# Fitting a helical minibinder to a loop-rich site

How can a binder made of helices satisfy a surface made mostly of loops? This site on a dinitrogenase iron-molybdenum cofactor biosynthesis domain-containing protein mixes greasy side chains, charges and glycine-rich backbone. Covering it sheds water, at a cost for any polar group left without a partner. All structures and binding effects here come from prediction, not from experiment.

Target sequence: MKVAVTSMGNSLDSQVSFVFGRCPYFIIADMENGDIKGDSSVENPAINERGGAGIKAAQFIANQEVEVLISGAVGPNAFDILKQVGIKAYMPKPGTVEENLKLLNDGQLEEIATPATGGPGAGGRGMGRGGMGRR

Starting binder, 85 residues: SPEEELEEELWERFKGAPLNRVLKAHYQAISDLDFTLAGIILRVLRRMHRQDPGNEDMKAHVKTAGKVLVYHRRRDEERRRREGQ

The predicted pose of the binder on its target:
Amino acid sequence: MKVAVTSMGNSLDSQVSFVFGRCPYFIIADMENGDIKGDSSVENPAINERGGAGIKAAQFIANQEVEVLISGAVGPNAFDILKQVGIKAYMPKPGTVEENLKLLNDGQLEEIATPATGGPGAGGRGMGRGGMGRR
Amino acid sequence: SPEEELEEELWERFKGAPLNRVLKAHYQAISDLDFTLAGIILRVLRRMHRQDPGNEDMKAHVKTAGKVLVYHRRRDEERRRREGQ
Repeated sequence: MKVAVTSMGNSLDSQVSFVFGRCPYFIIADMENGDIKGDSSVENPAINERGGAGIKAAQFIANQEVEVLISGAVGPNAFDILKQVGIKAYMPKPGTVEENLKLLNDGQLEEIATPATGGPGAGGRGMGRGGMGRR
Repeated sequence: SPEEELEEELWERFKGAPLNRVLKAHYQAISDLDFTLAGIILRVLRRMHRQDPGNEDMKAHVKTAGKVLVYHRRRDEERRRREGQ
């Protein structure tokens, strides 16, 4: 089973990232029978996008042929991309990448079944947040 | 104030919601570089924890939510400073 994890660093002992579109790294791990058989890291190509970071990150992940994503919040457009390619996403717990891979294997992570809404301006008719941006 | 009004609106929306729904909103606001909204949602998360103070899982998530906001705000400030030169 090939799993991608959003990460603050480039190794299994790095902290997971709770931000999907702008996480610094993805860790790609091969899981078999509850064991981590191999891993690699990739810098997130979307990290410096001015807009659409989530979409670009989702397209990148879709091209990695992973079956599962451990990731923080995923917006509606990014979620649709992941769903179209059959990637299941799970919310991480505070801790390392390796700890979260073990939690996934043990069935202890909650599946992200719906996209993040982001509050009043998120995902609407494309208008963004009119009066809310005063500070 | 508009921020206080939004905070109360978000409180009413989130006060019975699963923790992961509120966390998703917080982290999505950070991903959108909306640090004002993320700050308001963080206050909602802290209020949720104050009403459930024995919840160690929530305590850990709220602490992490604060650290992630600080990290990404600083990174964005550094990026804008470099691009402004």

Each step mutates the best design so far and is compared with it.

## Step 1

Q: What follows from mutating arginine 13 to methionine, histidine 61 to isoleucine and threonine 64 to tyrosine?

A: Predicted binding is weaker. In the starting binder, Arg13 in helix 1 grazes target Pro120, while His61 and Thr64 in helix 4 rest against target Pro94 and Phe18, respectively. The variant cannot be placed reliably, so its contacts are unknown and no single mutation can be blamed.

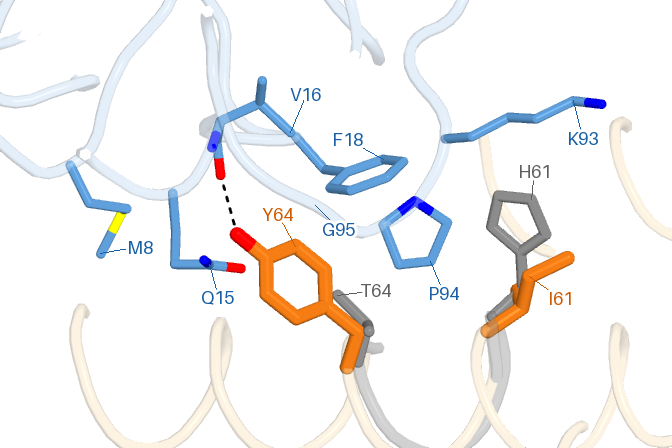
Threonine 64 to tyrosine and histidine 61 to isoleucine near target Phe18 and Pro94, with old side chains gray, new ones orange and target residues blue. The close-ups each come from a single predicted structure, whose polar contacts are dashed; the text follows the consensus of the predictions, so the two can differ.

## Step 2

Q: What does phenylalanine 14 to tyrosine do in helix 1?

A: Computed binding stays about level. Phe14 has no lasting target contact, and the tyrosine only brushes target Gly118, Gly119 and Pro120. The binder shifts, its Ala25 leaving target Gly118 and its Tyr27 leaving target Val19.

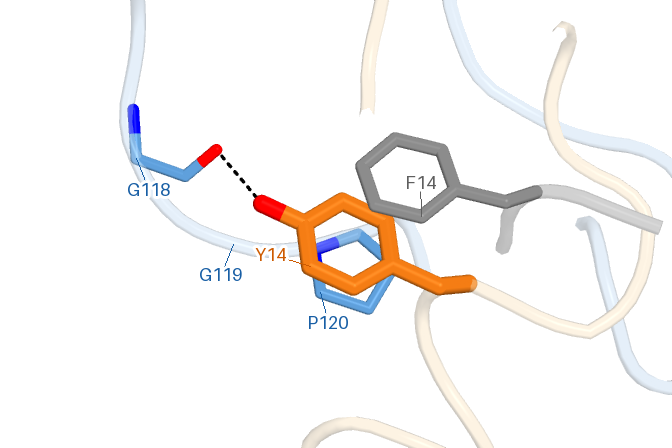
Phenylalanine 14 to tyrosine, with target Gly118, Gly119 and Pro120.

## Step 3

Q: How does alanine 25 to arginine fare in helix 2?

A: It scores about the same. Like alanine, arginine lies against target Gly118, but it brings a positive charge near target Arg125, and binder Tyr27 loses target Val19. The longer side chain seems tolerated without adding anything useful.

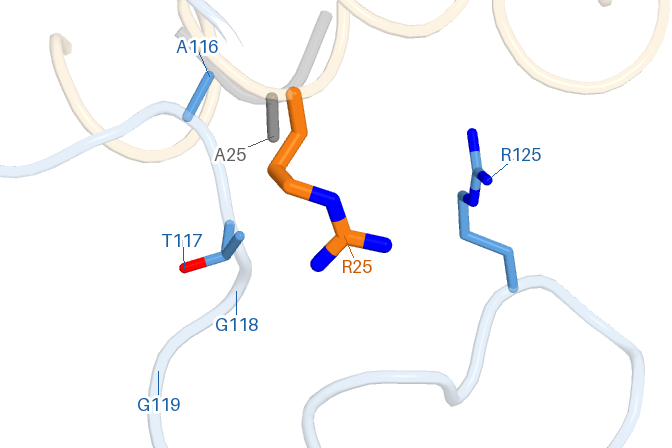
Alanine 25 to arginine, with target Gly118 and Arg125.

## Step 4

Q: What comes of glycine 16 to asparagine, serine 31 to alanine and tyrosine 71 to arginine?

A: The modelled interaction gets weaker. Beforehand, the binder's loop residue Gly16 has no stable contact, Ser31 in helix 2 hydrogen-bonds through its backbone to target Arg22, and Tyr71 in helix 4 leans on target Met8. Arginine may suit that greasy neighbour poorly, but the variant's placement is too uncertain to tell.

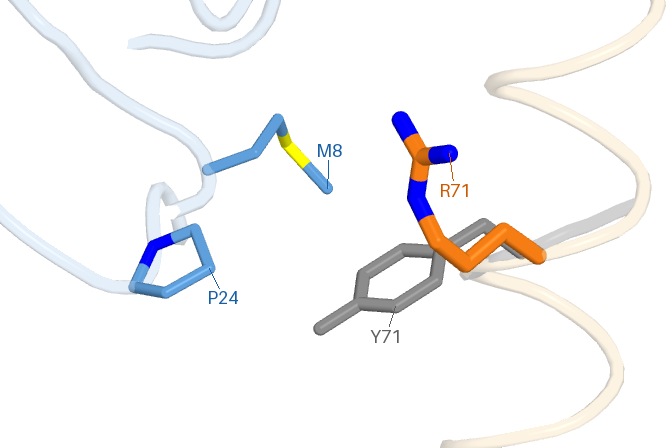
Tyrosine 71 to arginine, overlaid on the earlier pose, with target Met8 and Pro24.

## Step 5

Q: What about tyrosine 27 to glutamine with serine 31 to alanine?

A: Computed binding goes down, and no dependable pose emerges. Binder Tyr27, in helix 2, spans target Phe18, Val19 and Met91, a hydrophobic patch that polar glutamine would probably cover less well. The loss of the serine could also contribute.

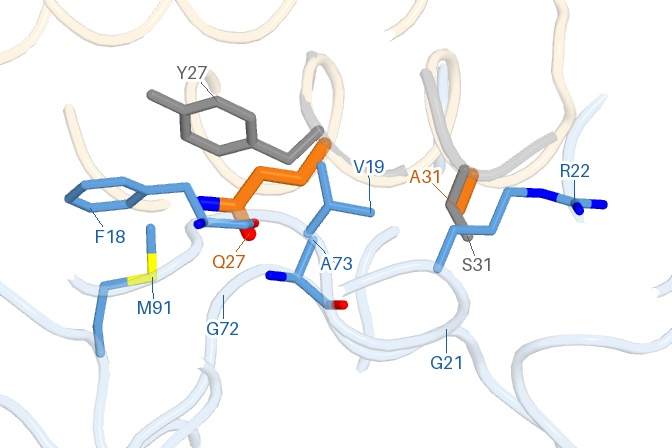
Tyrosine 27 to glutamine and serine 31 to alanine, overlaid on the earlier pose, with target Phe18, Val19, Arg22 and Met91.

## Step 6

Q: How does the binder respond to arginine 13 to lysine plus glycine 16 to asparagine?

A: Predicted binding hardly changes. Position 13 keeps its charge and skims target Gly119 instead of Pro120, position 16 still lacks a partner, and binder Ala25 leaves target Gly118. Asn16 is tolerated here, which suggests that the trouble in step 4 lies with the other mutations.

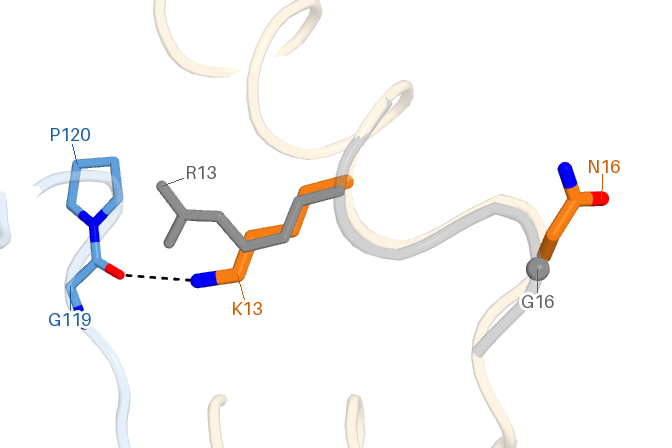
Arginine 13 to lysine and glycine 16 to asparagine, with target Gly119 and Pro120.

## Step 7

Q: What is the effect of lysine 24 to glutamine in helix 2?

A: Predicted binding is much stronger, and this becomes the best design so far. Lys24 sits against target Ala73 and Ala116 and hydrogen-bonds to target Thr114, including its backbone. Gln24 keeps only Ala73. Binder Asn20 gains packing against target Met91, while binder Ala25 loses target Gly118.

These contacts do not readily explain the gain. Possibly, burying lysine's charge between alanines costs more than its hydrogen bonds repay, a cost that neutral glutamine avoids.

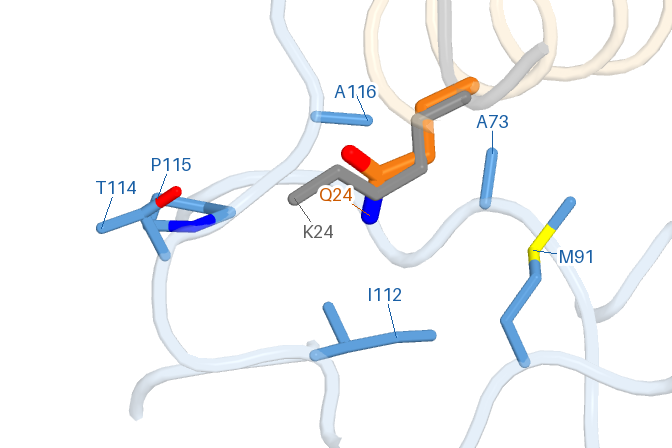
Lysine 24 to glutamine, with target Ala73, Thr114 and Ala116.

## Step 8

Q: With Gln24 carried forward, what do phenylalanine 14 to tyrosine, aspartate 57 to glutamate and methionine 58 to lysine do?

A: The modelled interaction is essentially unchanged. Binder Tyr14 again makes only glancing contact, with target Gly118 and Gly119. In helix 4, Glu57 preserves the aspartate's salt bridge to target Lys93, and position 58 has no regular partner either way.

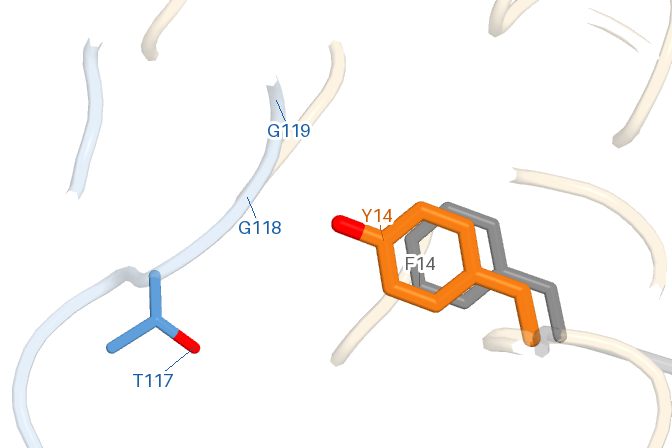
Phenylalanine 14 to tyrosine, with target Thr117, Gly118 and Gly119.

## Step 9

Q: Where do leucine 23 to serine, threonine 64 to aspartate and arginine 79 to isoleucine lead?

A: The variant is inferior by the score. In helix 2, Ser23 loses the leucine's hold on target Met91. In helix 4, Asp64 only grazes target Phe18 and Pro94, whereas threonine sits against Phe18. Ile79 removes a like-charge pairing with target Arg50 and meets target Asn48.

Binder Gln24 reaches target Met91, but binder Tyr27 and His61 lose target Met91 and Phe18, respectively. Lost hydrophobic packing plausibly outweighs any relief of repulsion.

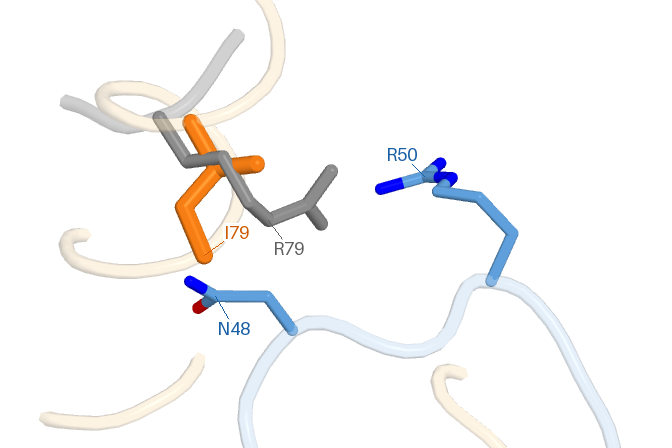
Arginine 79 to isoleucine, with target Asn48 and Arg50.

## Step 10

Q: What results from leucine 6 to glutamate, leucine 37 to valine and tyrosine 71 to glutamine?

A: It scores below the best design so far. In helix 1, position 6 trades packing on target Pro120 for a faint touch of target Arg125. Val37 in helix 3 gains target Met127, while Gln71 scarcely reaches target Met8. The pose moves, with binder Gln24 meeting target Ala116 and binder His72 leaving target Arg22. Either lost nonpolar contact could matter.

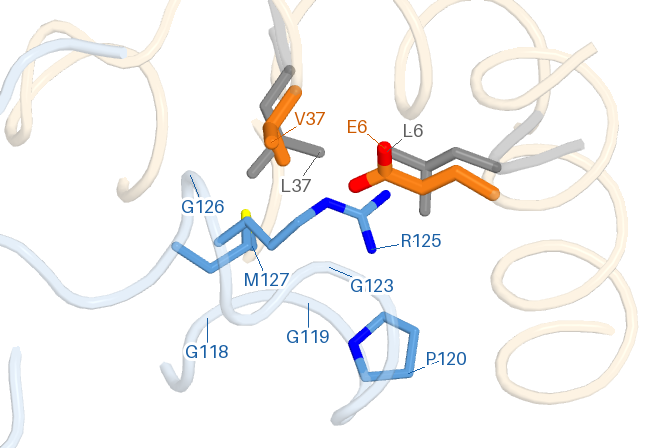
Leucine 6 to glutamate and leucine 37 to valine, with target Pro120, Arg125 and Met127.

## Step 11

Q: How do tyrosine 71 to leucine and arginine 75 to glutamine fare in helix 4?

A: Computed binding goes down. Leu71 is hydrophobic, yet only brushes target Met8. Gln75 gives up the arginine's packing against target Ile47 and its hydrogen bond to target Asn48. Binder His72 again loses target Arg22. The two mutations' effects cannot be separated here.

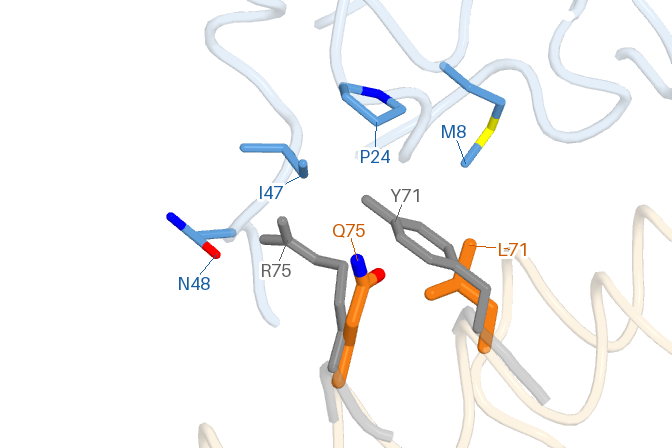
Tyrosine 71 to leucine and arginine 75 to glutamine, with target Met8, Ile47 and Asn48.

## Step 12

Q: What does aspartate 57 to glutamate do alone?

A: It scores about level. Both acids form a salt bridge with target Lys93, whose flexible side chain can presumably accommodate either length.

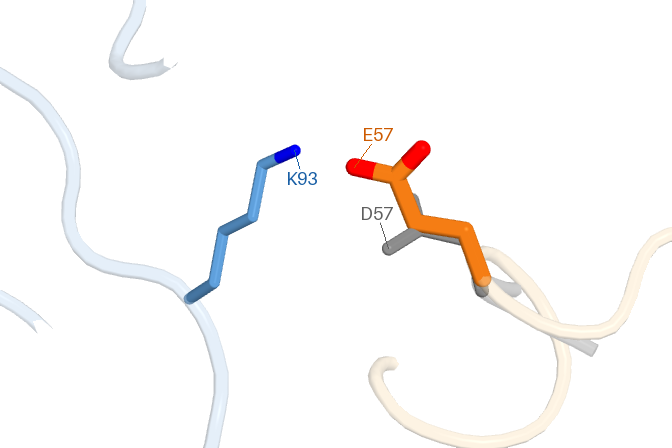
Aspartate 57 to glutamate, with target Lys93.

## Step 13

Q: And tyrosine 71 to aspartate alone?

A: Predicted binding is weaker. The short, charged side chain retains little contact with target Met8. The binder shifts: its Gln24 gains target Ala116, but its His72 and Arg75 lose target Arg22 and Ile47, respectively. This isolates position 71, and suggests that the broad tyrosine ring helps seat helix 4.

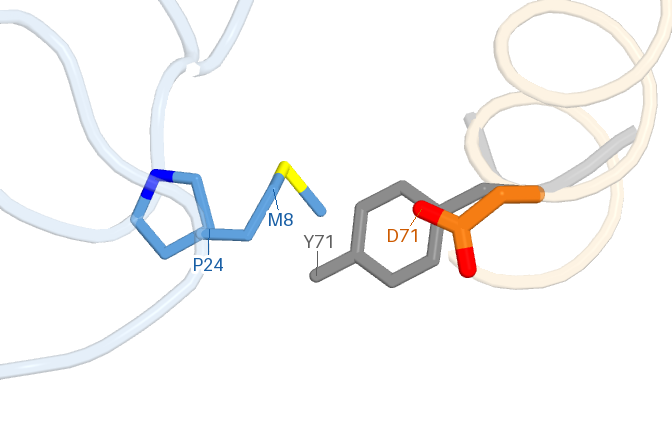
Tyrosine 71 to aspartate, with target Met8 and Pro24.

## Step 14

Q: What happens with leucine 23 to alanine?

A: The modelled interaction gets weaker. Alanine loses the leucine's contact with target Met91, and the pose changes. As in step 9, binder Gln24 moves onto that methionine, binder Tyr27 leaves it, and binder His61 leaves target Phe18. Leucine's bulk appears to support the surrounding packing.

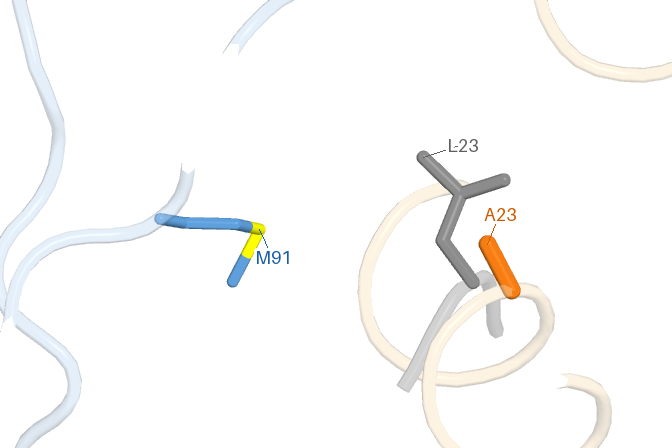
Leucine 23 to alanine, with target Met91.

## Step 15

Q: What follows from phenylalanine 14 to tyrosine, serine 31 to glutamate and glutamine 51 to alanine?

A: The variant scores far above the best design so far, and all three mutations carry forward. Glu31 keeps the serine's backbone bond to target Arg22, packs against target Val19 and Gly21, and hydrogen-bonds to the backbone of target Phe20, Gly21 and Gly54. A carboxylate is well suited to such exposed backbone NH groups.

Binder Tyr14 just touches target Pro120, and position 51 in helix 3 has no steady partner before or after. The pose shifts, bringing binder Leu6 against target Arg125. Glu31 is the likeliest source of the gain, although no variant tests it alone.

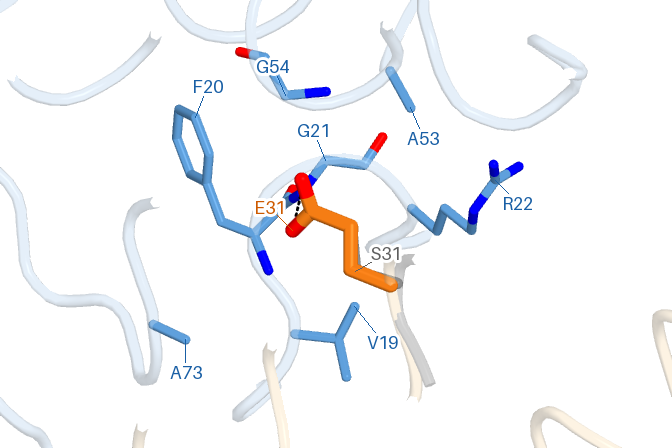
Serine 31 to glutamate, with target Val19, Phe20, Gly21, Arg22 and Gly54.

## Step 16

Q: What do valine 68 to alanine and arginine 75 to methionine do in helix 4?

A: Computed binding goes up, and both are kept. Val68 and Arg75 only skim target Val19 and Ile47, respectively, and neither replacement holds a contact. Binder Ala60 gains target Pro94, while binder Leu6 and Tyr27 lose target Arg125 and Met91, respectively. The contacts leave the improvement unexplained.

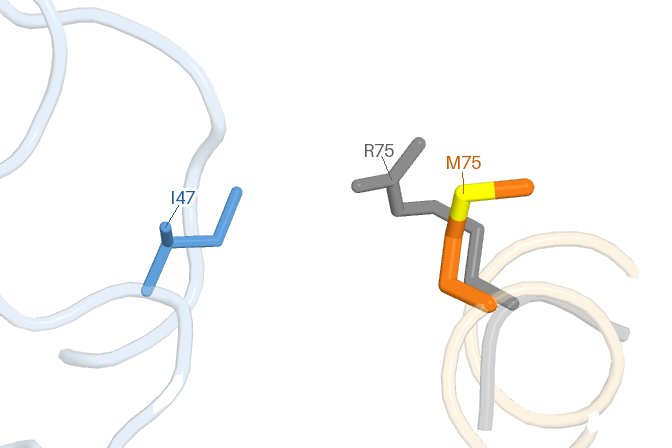
Arginine 75 to methionine, with target Ile47.

## What this target wants

The best design overall comes from step 16. It carries Tyr14, Gln24, Glu31, Ala51, Ala68 and Met75, has a confidently modelled interface, and is predicted to bind far more strongly than the start.

Final binder: SPEEELEEELWERYKGAPLNRVLQAHYQAIEDLDFTLAGIILRVLRRMHRADPGNEDMKAHVKTAGKALVYHRRMDEERRRREGQ

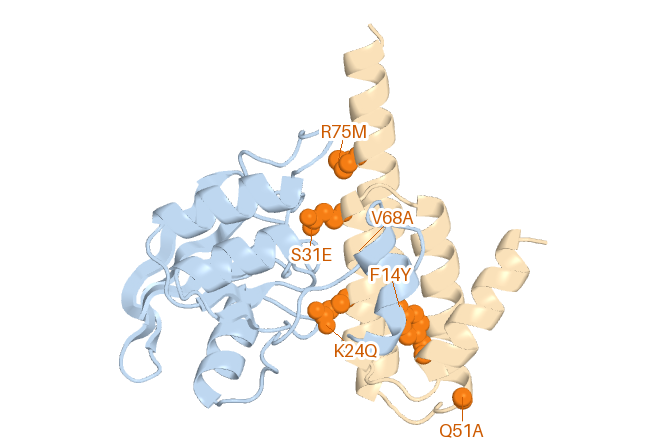
The whole final complex, with the target pale blue, the binder pale orange and side chains that differ from the start as orange spheres.

Helices 2 and 4 carry the interface. In helix 2, the predictions favor neutral glutamine over lysine at 24 and, with less certainty, glutamate at 31 to meet the target's backbone. They favor keeping bulky Leu23 against target Met91 and aromatic Tyr27 against target Phe18 and Val19. Binder Asn20 and Gln28, never varied, hydrogen-bond to target Glu110 and the backbone of target Gly75, respectively.

In helix 4, the predictions favor tyrosine at 71 against target Met8. Binder His61 and Thr64 cover target Phe18, and binder His72 meets target Val19 and Arg22, though none is tested alone. Either acid serves at 57, and 75 need not be arginine.

The predictions argue against shrinking Leu23 or replacing the ring at 71. Alanine at 31, glutamine at 27, isoleucine at 61, and tyrosine or aspartate at 64 also deserve caution, although they appear only in combinations.